# Reading a minibinder interface on a GNAT acetyltransferase

A leucine in one of the target's loops offers a hydrophobic foothold beside a stretch of strands. The target is a GNAT family acetyltransferase from Flavobacteriaceae, and the 72-residue starting minibinder meets it with two helices and a looping tail.

Target sequence: MDKIASYTIRHITGEETYPVRHPVLRAGLPLSTCRFEGDDATSTFHVGLYIDQTLAGVVTMLESRHTLFGAERQFQLRGMAVLPEFQKKGLGQVLVREAEEEVKKRGGNFIWMNARKVALPFYERLGYVITGTEFVIKTAGPHYVMYKMW

Starting binder: SSEEEKQRLLARVNMLLRMISMLKRRAEETDDPEERARIEAIIRELEAQLNRVFTELMERFGLGQNNKKEQQ

Predicted starting complex, target first:
Amino acid sequence: MDKIASYTIRHITGEETYPVRHPVLRAGLPLSTCRFEGDDATSTFHVGLYIDQTLAGVVTMLESRHTLFGAERQFQLRGMAVLPEFQKKGLGQVLVREAEEEVKKRGGNFIWMNARKVALPFYERLGYVITGTEFVIKTAGPHYVMYKMW
Amino acid sequence: SSEEEKQRLLARVNMLLRMISMLKRRAEETDDPEERARIEAIIRELEAQLNRVFTELMERFGLGQNNKKEQQ
């Protein structure tokens, strides 16, 4: 049984994600590596999840086409991260679901990602489907393409 | 030709995605559990077909290679 702590959801800027992106996704690397291509695009949005006044988790959705998919309005999920002290409390699920609702409000019906192999069970529980075969991203390990559509 | 076969596979992707999207909407709209289960079974079959087409496009034509360099 997941018991979810009290939280606040805000839409934030790309730079506001860095305090979470850096320690979780880019530890030991220059802060500049936290800037993702497309962070400032008009169609991109970033969701921040706060516990009290602390930014605990982030996720980004950008309009980005994967060459395998034929859908016209595709969003790519990137930068999903929860600070270690807030992990395993159901907050990642909240982040993804909030971002999905915003994609729907913007008229999108297709989300894809390059998911880390260890995250497959998490995204599968949220209705994402594995496609293709395993591939390795240098420095980040084994991945699969996953998608969800409505 | 090789290009014609690639385009046929891409057209099949588009068709399957549209069918899955329509069926998912129907499954969300029905209150009948038996009808929902029937629709979901069809969706699973279509997703399996889609995955086979994706695999063929990736293996035979290299599609998706540029998309593999960005981590979640």

All structures and binding effects here are computed, and none is measured in a laboratory. Each candidate mutates the best design so far and is compared with it.

## Candidate 1: E to Q at position 47, N to S at 51, N to E at 67

In the binder's second helix, E47 touches target V129, and N51 hydrogen-bonds to target T131 and G132. In its tail, N67 contacts target R65, H66, T67, W112 and N114. What do these mutations do to affinity?

Prediction: They raise it greatly and are carried forward. Q47 keeps target V129, S51 keeps only the G132 bond, and E67 keeps every partner except R65. Binder N14 gains a bond to target G70, while binder G64 loses one to target T67. These changes neither explain the gain nor single out a mutation.

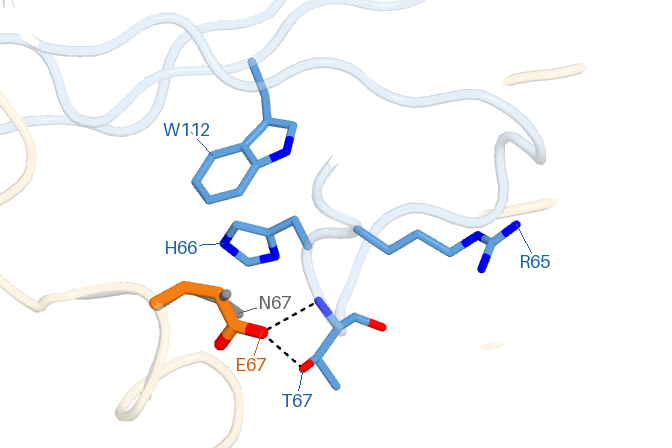
N to E at position 67, old side chain gray and new orange, with target R65, H66, T67 and W112 in blue. Dashes in these pictures mark polar contacts in a single prediction; the text follows the consensus of the predictions, so the two can differ.

## Candidate 2: L to F at position 50, L to M at 57, E to N at 70

In the second helix, L50 grazes target T131 and Y147, and L57 rests on target L68. Tail residue E70 forms a salt bridge with target R26. What happens to affinity?

Prediction: Affinity falls sharply, and no reliable pose emerges. Losing the charge pair or crowding the helix face could be responsible.

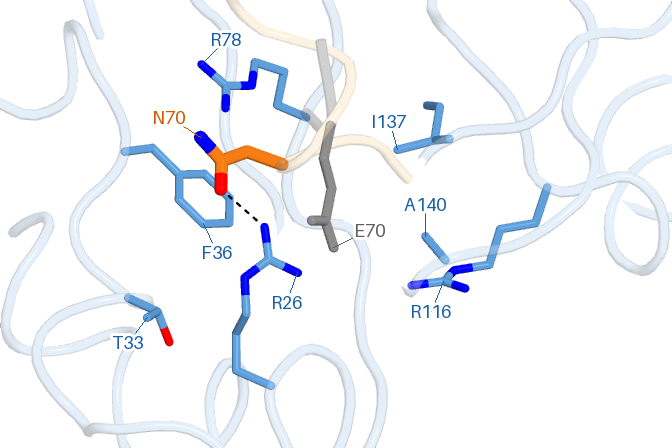
E to N at position 70, with target R26, R78 and A140.

## Candidate 3: E to Y at position 67

Binder E67 lies against target H66 and W112 and hydrogen-bonds to T67 and N114. How does tyrosine alter recognition?

Prediction: Recognition worsens greatly. The binder cannot be placed confidently, perhaps because a site accepting asparagine or glutamate lacks room for a ring.

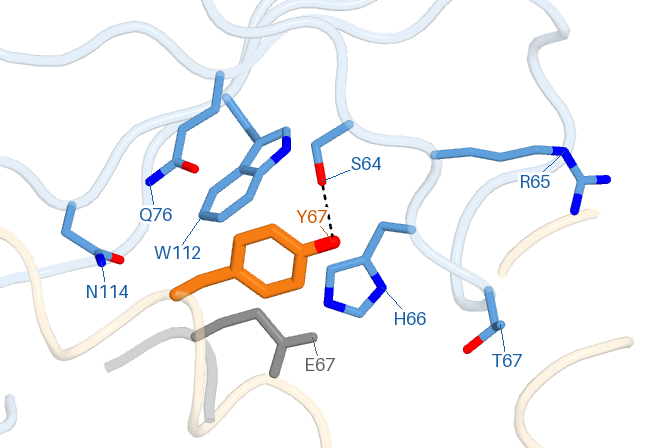
E to Y at position 67, with target H66, T67, W112 and N114.

## Candidate 4: L to R at position 17, Q to H at 47, L to D at 57

L17, in the binder's first helix, contacts target F110 and M149. Binder Q47 and L57 meet target V129 and L68, respectively. What do the mutations do to affinity?

Prediction: They lower it steeply, leaving no dependable pose. Placing charges against hydrophobic partners is a likely cost, though the effects cannot be separated.

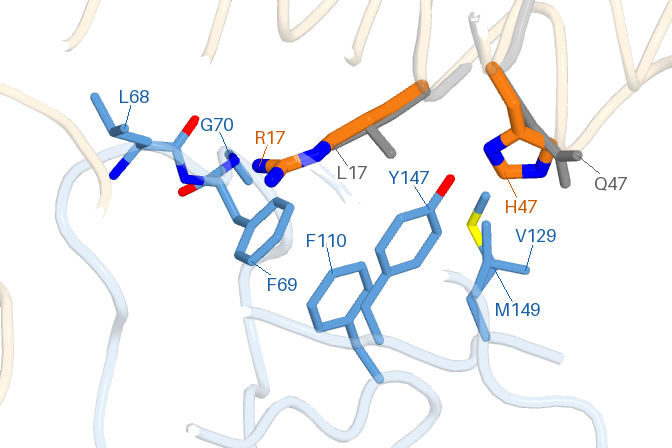
L to R at position 17 and Q to H at 47, overlaid on the earlier pose, with target F110, V129 and M149.

## Candidate 5: I to V at position 20

I20, in the first helix, leans on target M149. What happens to affinity with valine?

Prediction: Affinity falls greatly, and the binding arrangement becomes uncertain. Valine is one carbon smaller, so isoleucine's reach may matter.

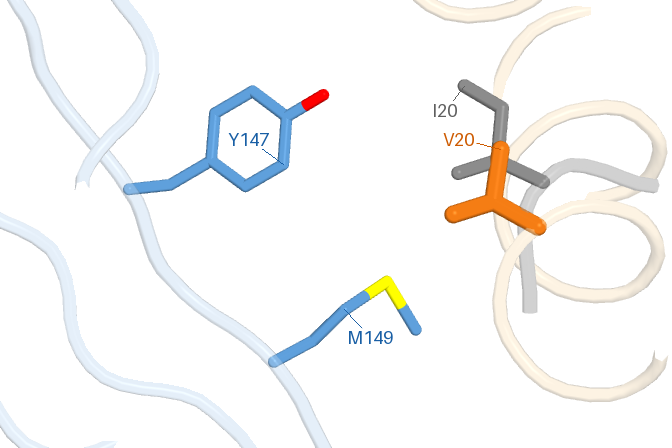
I to V at position 20, with target Y147 and M149.

## Candidate 6: L to F at position 17

Binder L17 sits against target F110 and M149. How does phenylalanine alter recognition?

Prediction: Recognition becomes far worse, with no trustworthy pose. Both residues are hydrophobic, which suggests that the rigid ring fits poorly.

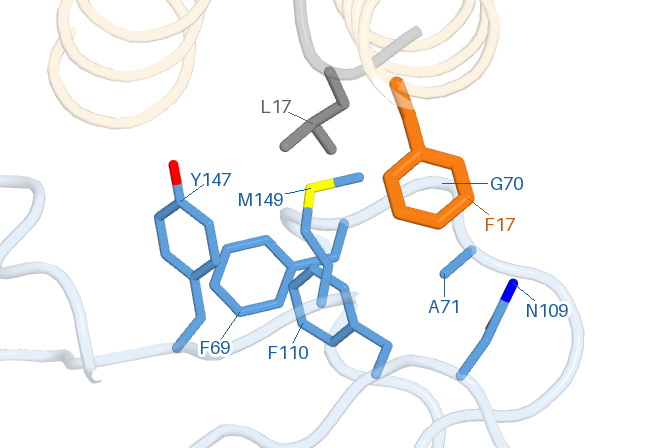
L to F at position 17, with target F69, F110 and M149.

## Candidate 7: L to M at position 17, L to Y at 63, Q to M at 71

Binder L17 touches target F110 and M149. In the tail, L63 touches target L68, and Q71's backbone bonds to target R78. What do these mutations do to affinity?

Prediction: They lower it. The old partners remain, while M17 adds target A71, Y63 adds target T67, and M71 adds target R26, I137 and A140. Losses elsewhere, including binder N14's bond to target G70, may outweigh the extra packing.

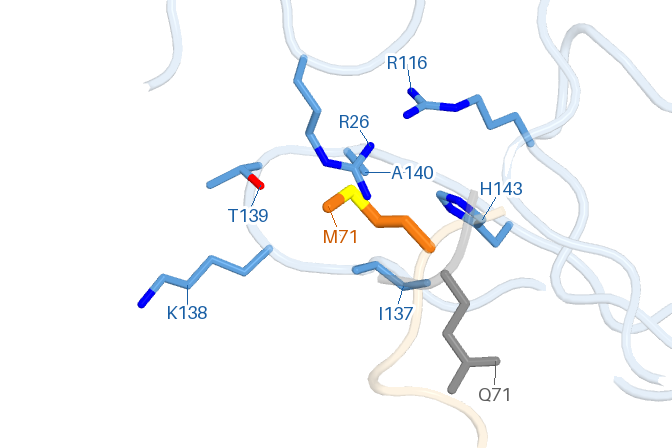
Q to M at position 71, with target R26, I137 and A140.

## Candidate 8: L to I at position 17

Binder L17 still contacts target F110 and M149. What happens to affinity when its isomer takes over?

Prediction: Affinity falls. I17 keeps both partners and adds target F69, but the second helix loses contacts with target V129, G132 and T133. Branching nearer the backbone may shift how the helices sit.

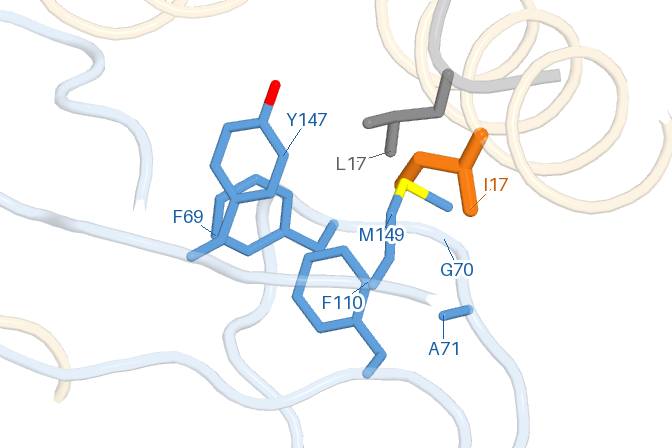
L to I at position 17, with target F69, F110 and M149.

## Candidate 9: L to K at position 50, K to A at 68, Q to N at 71

Binder L50 brushes target T131 and Y147. In the tail, K68 touches target F135, and Q71's backbone bonds to target R78. How does recognition change?

Prediction: It worsens severely, and no convincing complex forms. Lysine at 50 may be costly to bury, but no mutation is tested alone.

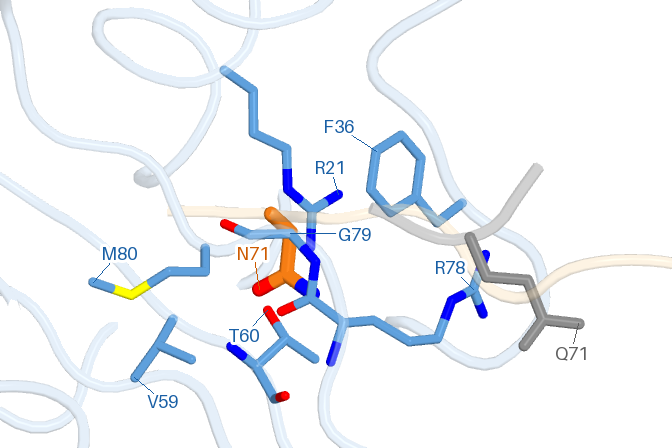
Q to N at position 71, overlaid on the earlier pose, with target R78, G79 and M80.

## Candidate 10: V to G at position 13

V13, in the first helix, only skims target L68. What does glycine do to affinity?

Prediction: It lowers it. G13 has no lasting target contact, and binder L10, Q47 and S51 also lose contacts. Glycine's flexibility may loosen the helix.

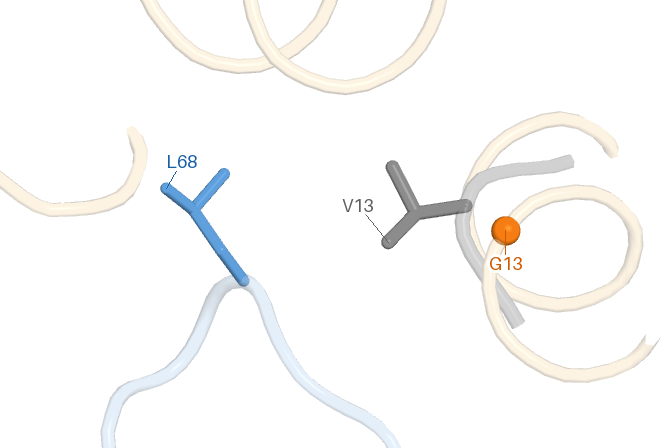
V to G at position 13, with target L68.

## Candidate 11: M to Q at position 58

M58, in the second helix, rests against target L68. What happens to affinity with glutamine?

Prediction: Affinity rises greatly, and the mutation is kept. Q58 trades that packing for a hydrogen bond to the backbone of target T133. Its amide probably anchors the helix, even as binder E67 loses contacts with target H66 and T67.

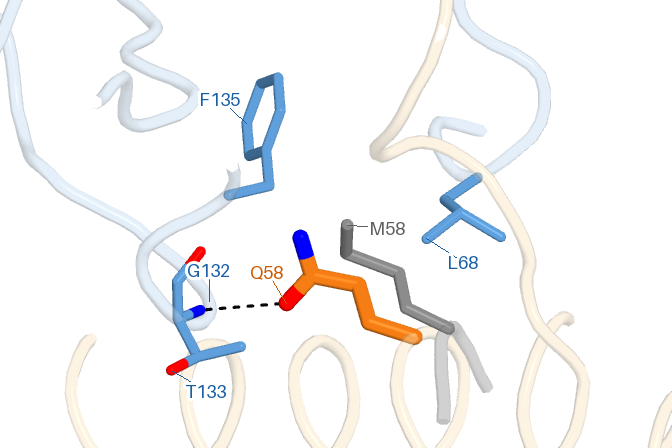
M to Q at position 58, with target L68, G132 and T133.

## Candidate 12: E to R at position 70

Binder E70 pairs with the charge of target R26 and contacts R78 and A140. How does reversing its charge alter recognition?

Prediction: Recognition worsens. R70 instead forms a salt bridge with target E37 and a backbone bond to N114, while binder Q71 loses packing against target R78. The tail apparently adopts a less favorable arrangement.

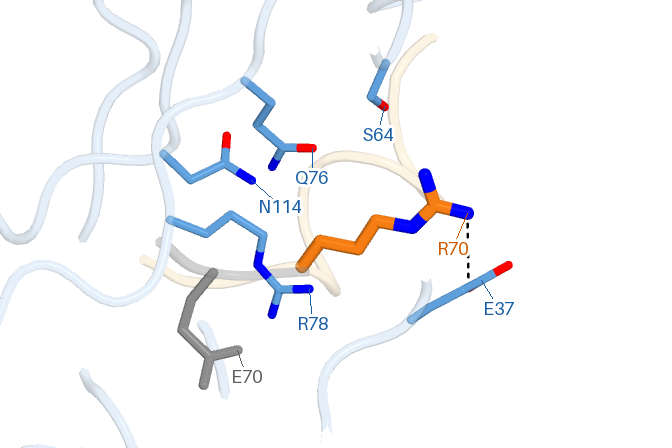
E to R at position 70, the old binder overlaid on the new pose, with target E37, R78 and N114.

## Candidate 13: T to W at position 55

T55, in the second helix, touches target T133. What does tryptophan do to affinity?

Prediction: It lowers it drastically, leaving the pose unresolved. The bulky ring may hold the helix away from the target.

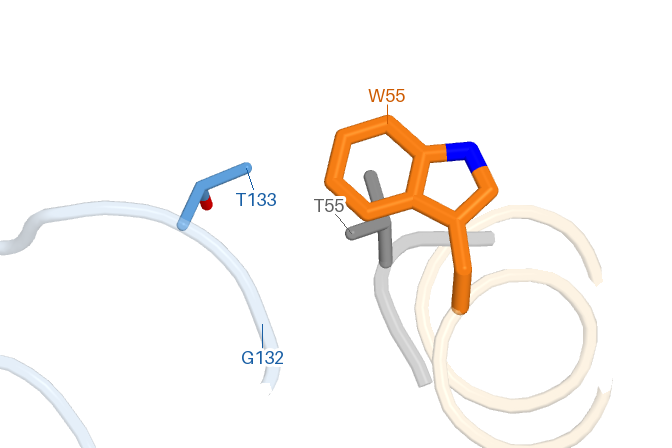
T to W at position 55, with target G132 and T133.

## Candidate 14: Q to A at position 47, T to N at 55, G to Y at 64

Binder Q47 and T55 touch target V129 and T133, respectively. Tail residue G64 grazes target H66, T67 and L68. What happens to affinity?

Prediction: Affinity falls sharply, without a reliable pose. Lost helix packing or reduced tail flexibility could contribute.

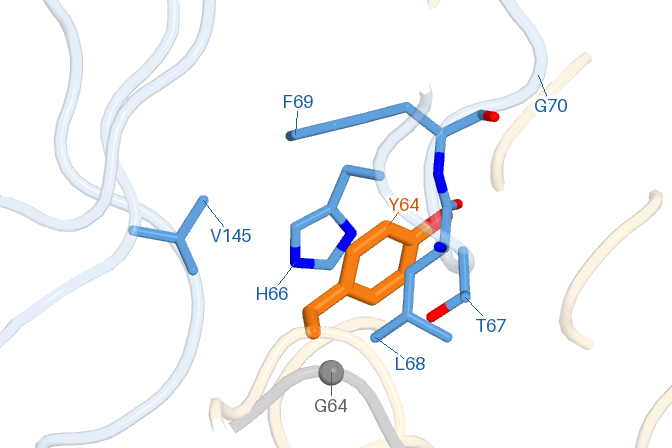
G to Y at position 64, overlaid on the earlier pose, with target H66, T67 and L68.

## Candidate 15: S to T at position 21, G to W at 64, Q to I at 65

S21, in the first helix, lightly touches target M149 and W150. In the tail, G64 skims target H66 through L68, and Q65 has no steady partner. How does recognition change?

Prediction: It worsens greatly, and placement is uncertain. As in candidate 14, a ring replaces glycine, hinting at a tight turn without proving one.

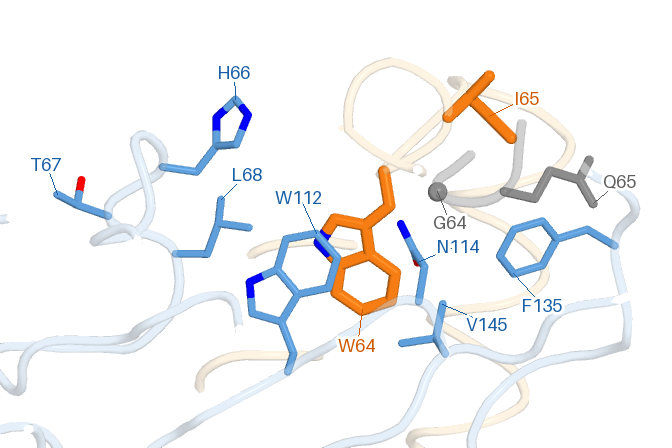
G to W at position 64 and Q to I at 65, with target H66, T67 and L68.

## Candidate 16: I to V at position 20

Binder I20 still touches target M149, now in a design carrying Q58. What does valine do to affinity here?

Prediction: It again lowers it greatly. V20 keeps target M149 and the tail gains bonds to target T67, so the contacts do not explain the loss. Isoleucine may support the binder's own packing.

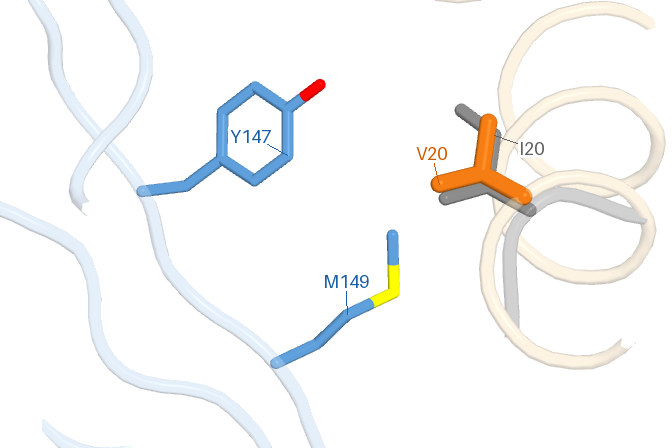
I to V at position 20, with target Y147 and M149.

## Candidate 17: F to H at position 54, E to Q at 59, K to A at 68

In the second helix, F54 nestles among target H66, L68, F69, T131, G132 and V145, while E59 grazes target T133. Tail residue K68 brushes target T67, N114 and I137. What happens to affinity?

Prediction: Affinity rises, and the mutations are kept. H54 still contacts target L68, F69 and T131, adding hydrogen bonds to T131 and the L68 backbone. Q59 remains peripheral, A68 meets target F135, and binder L17 loses target F110. A polar ring plausibly suits this mixed surface, but the credit cannot be assigned to one mutation.

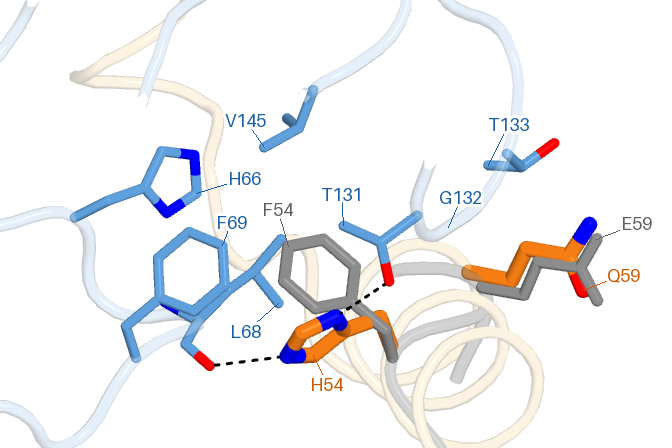
F to H at position 54 and E to Q at 59, with target L68, F69, T131 and T133.

## What this target wants

Candidate 17 is the best design overall, predicted to be far better than the start, with a confidently modelled interface. It carries Q47, S51, H54, Q58, Q59, E67 and A68.

Final binder: SSEEEKQRLLARVNMLLRMISMLKRRAEETDDPEERARIEAIIRELQAQLSRVHTELQQRFGLGQNEAKEQQ

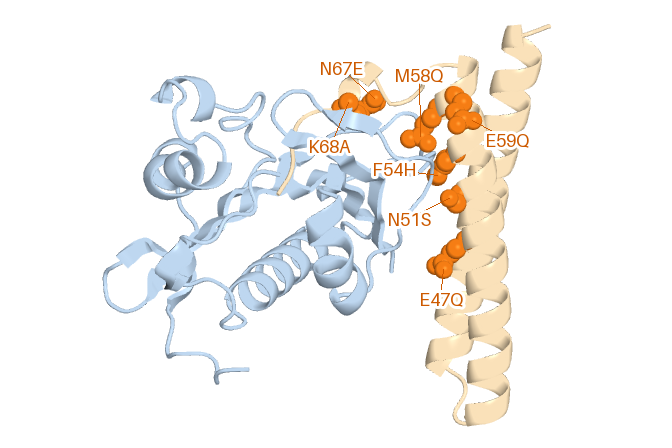
The final complex, target pale blue and binder pale orange, with side chains that differ from the start as orange spheres.

The predictions favor closely fitted hydrophobic residues: leucine at 17 against target F69 and M149, isoleucine at 20, and leucines at 57 and 63 around target L68. Beside these, they favor hydrogen-bonding side chains facing target T131 through T133. Glutamine at 58 has the clearest support, while serine at 51 and histidine at 54 arrive with other mutations. In the tail, glutamate at 67 fits against target H66 and W112.

The predictions argue against reshaping position 17, shortening 20, and placing glycine at 13, large rings at 55 or 67, or arginine at 70. Less certainly, they also disfavor charges on the hydrophobic face and bulk at 64.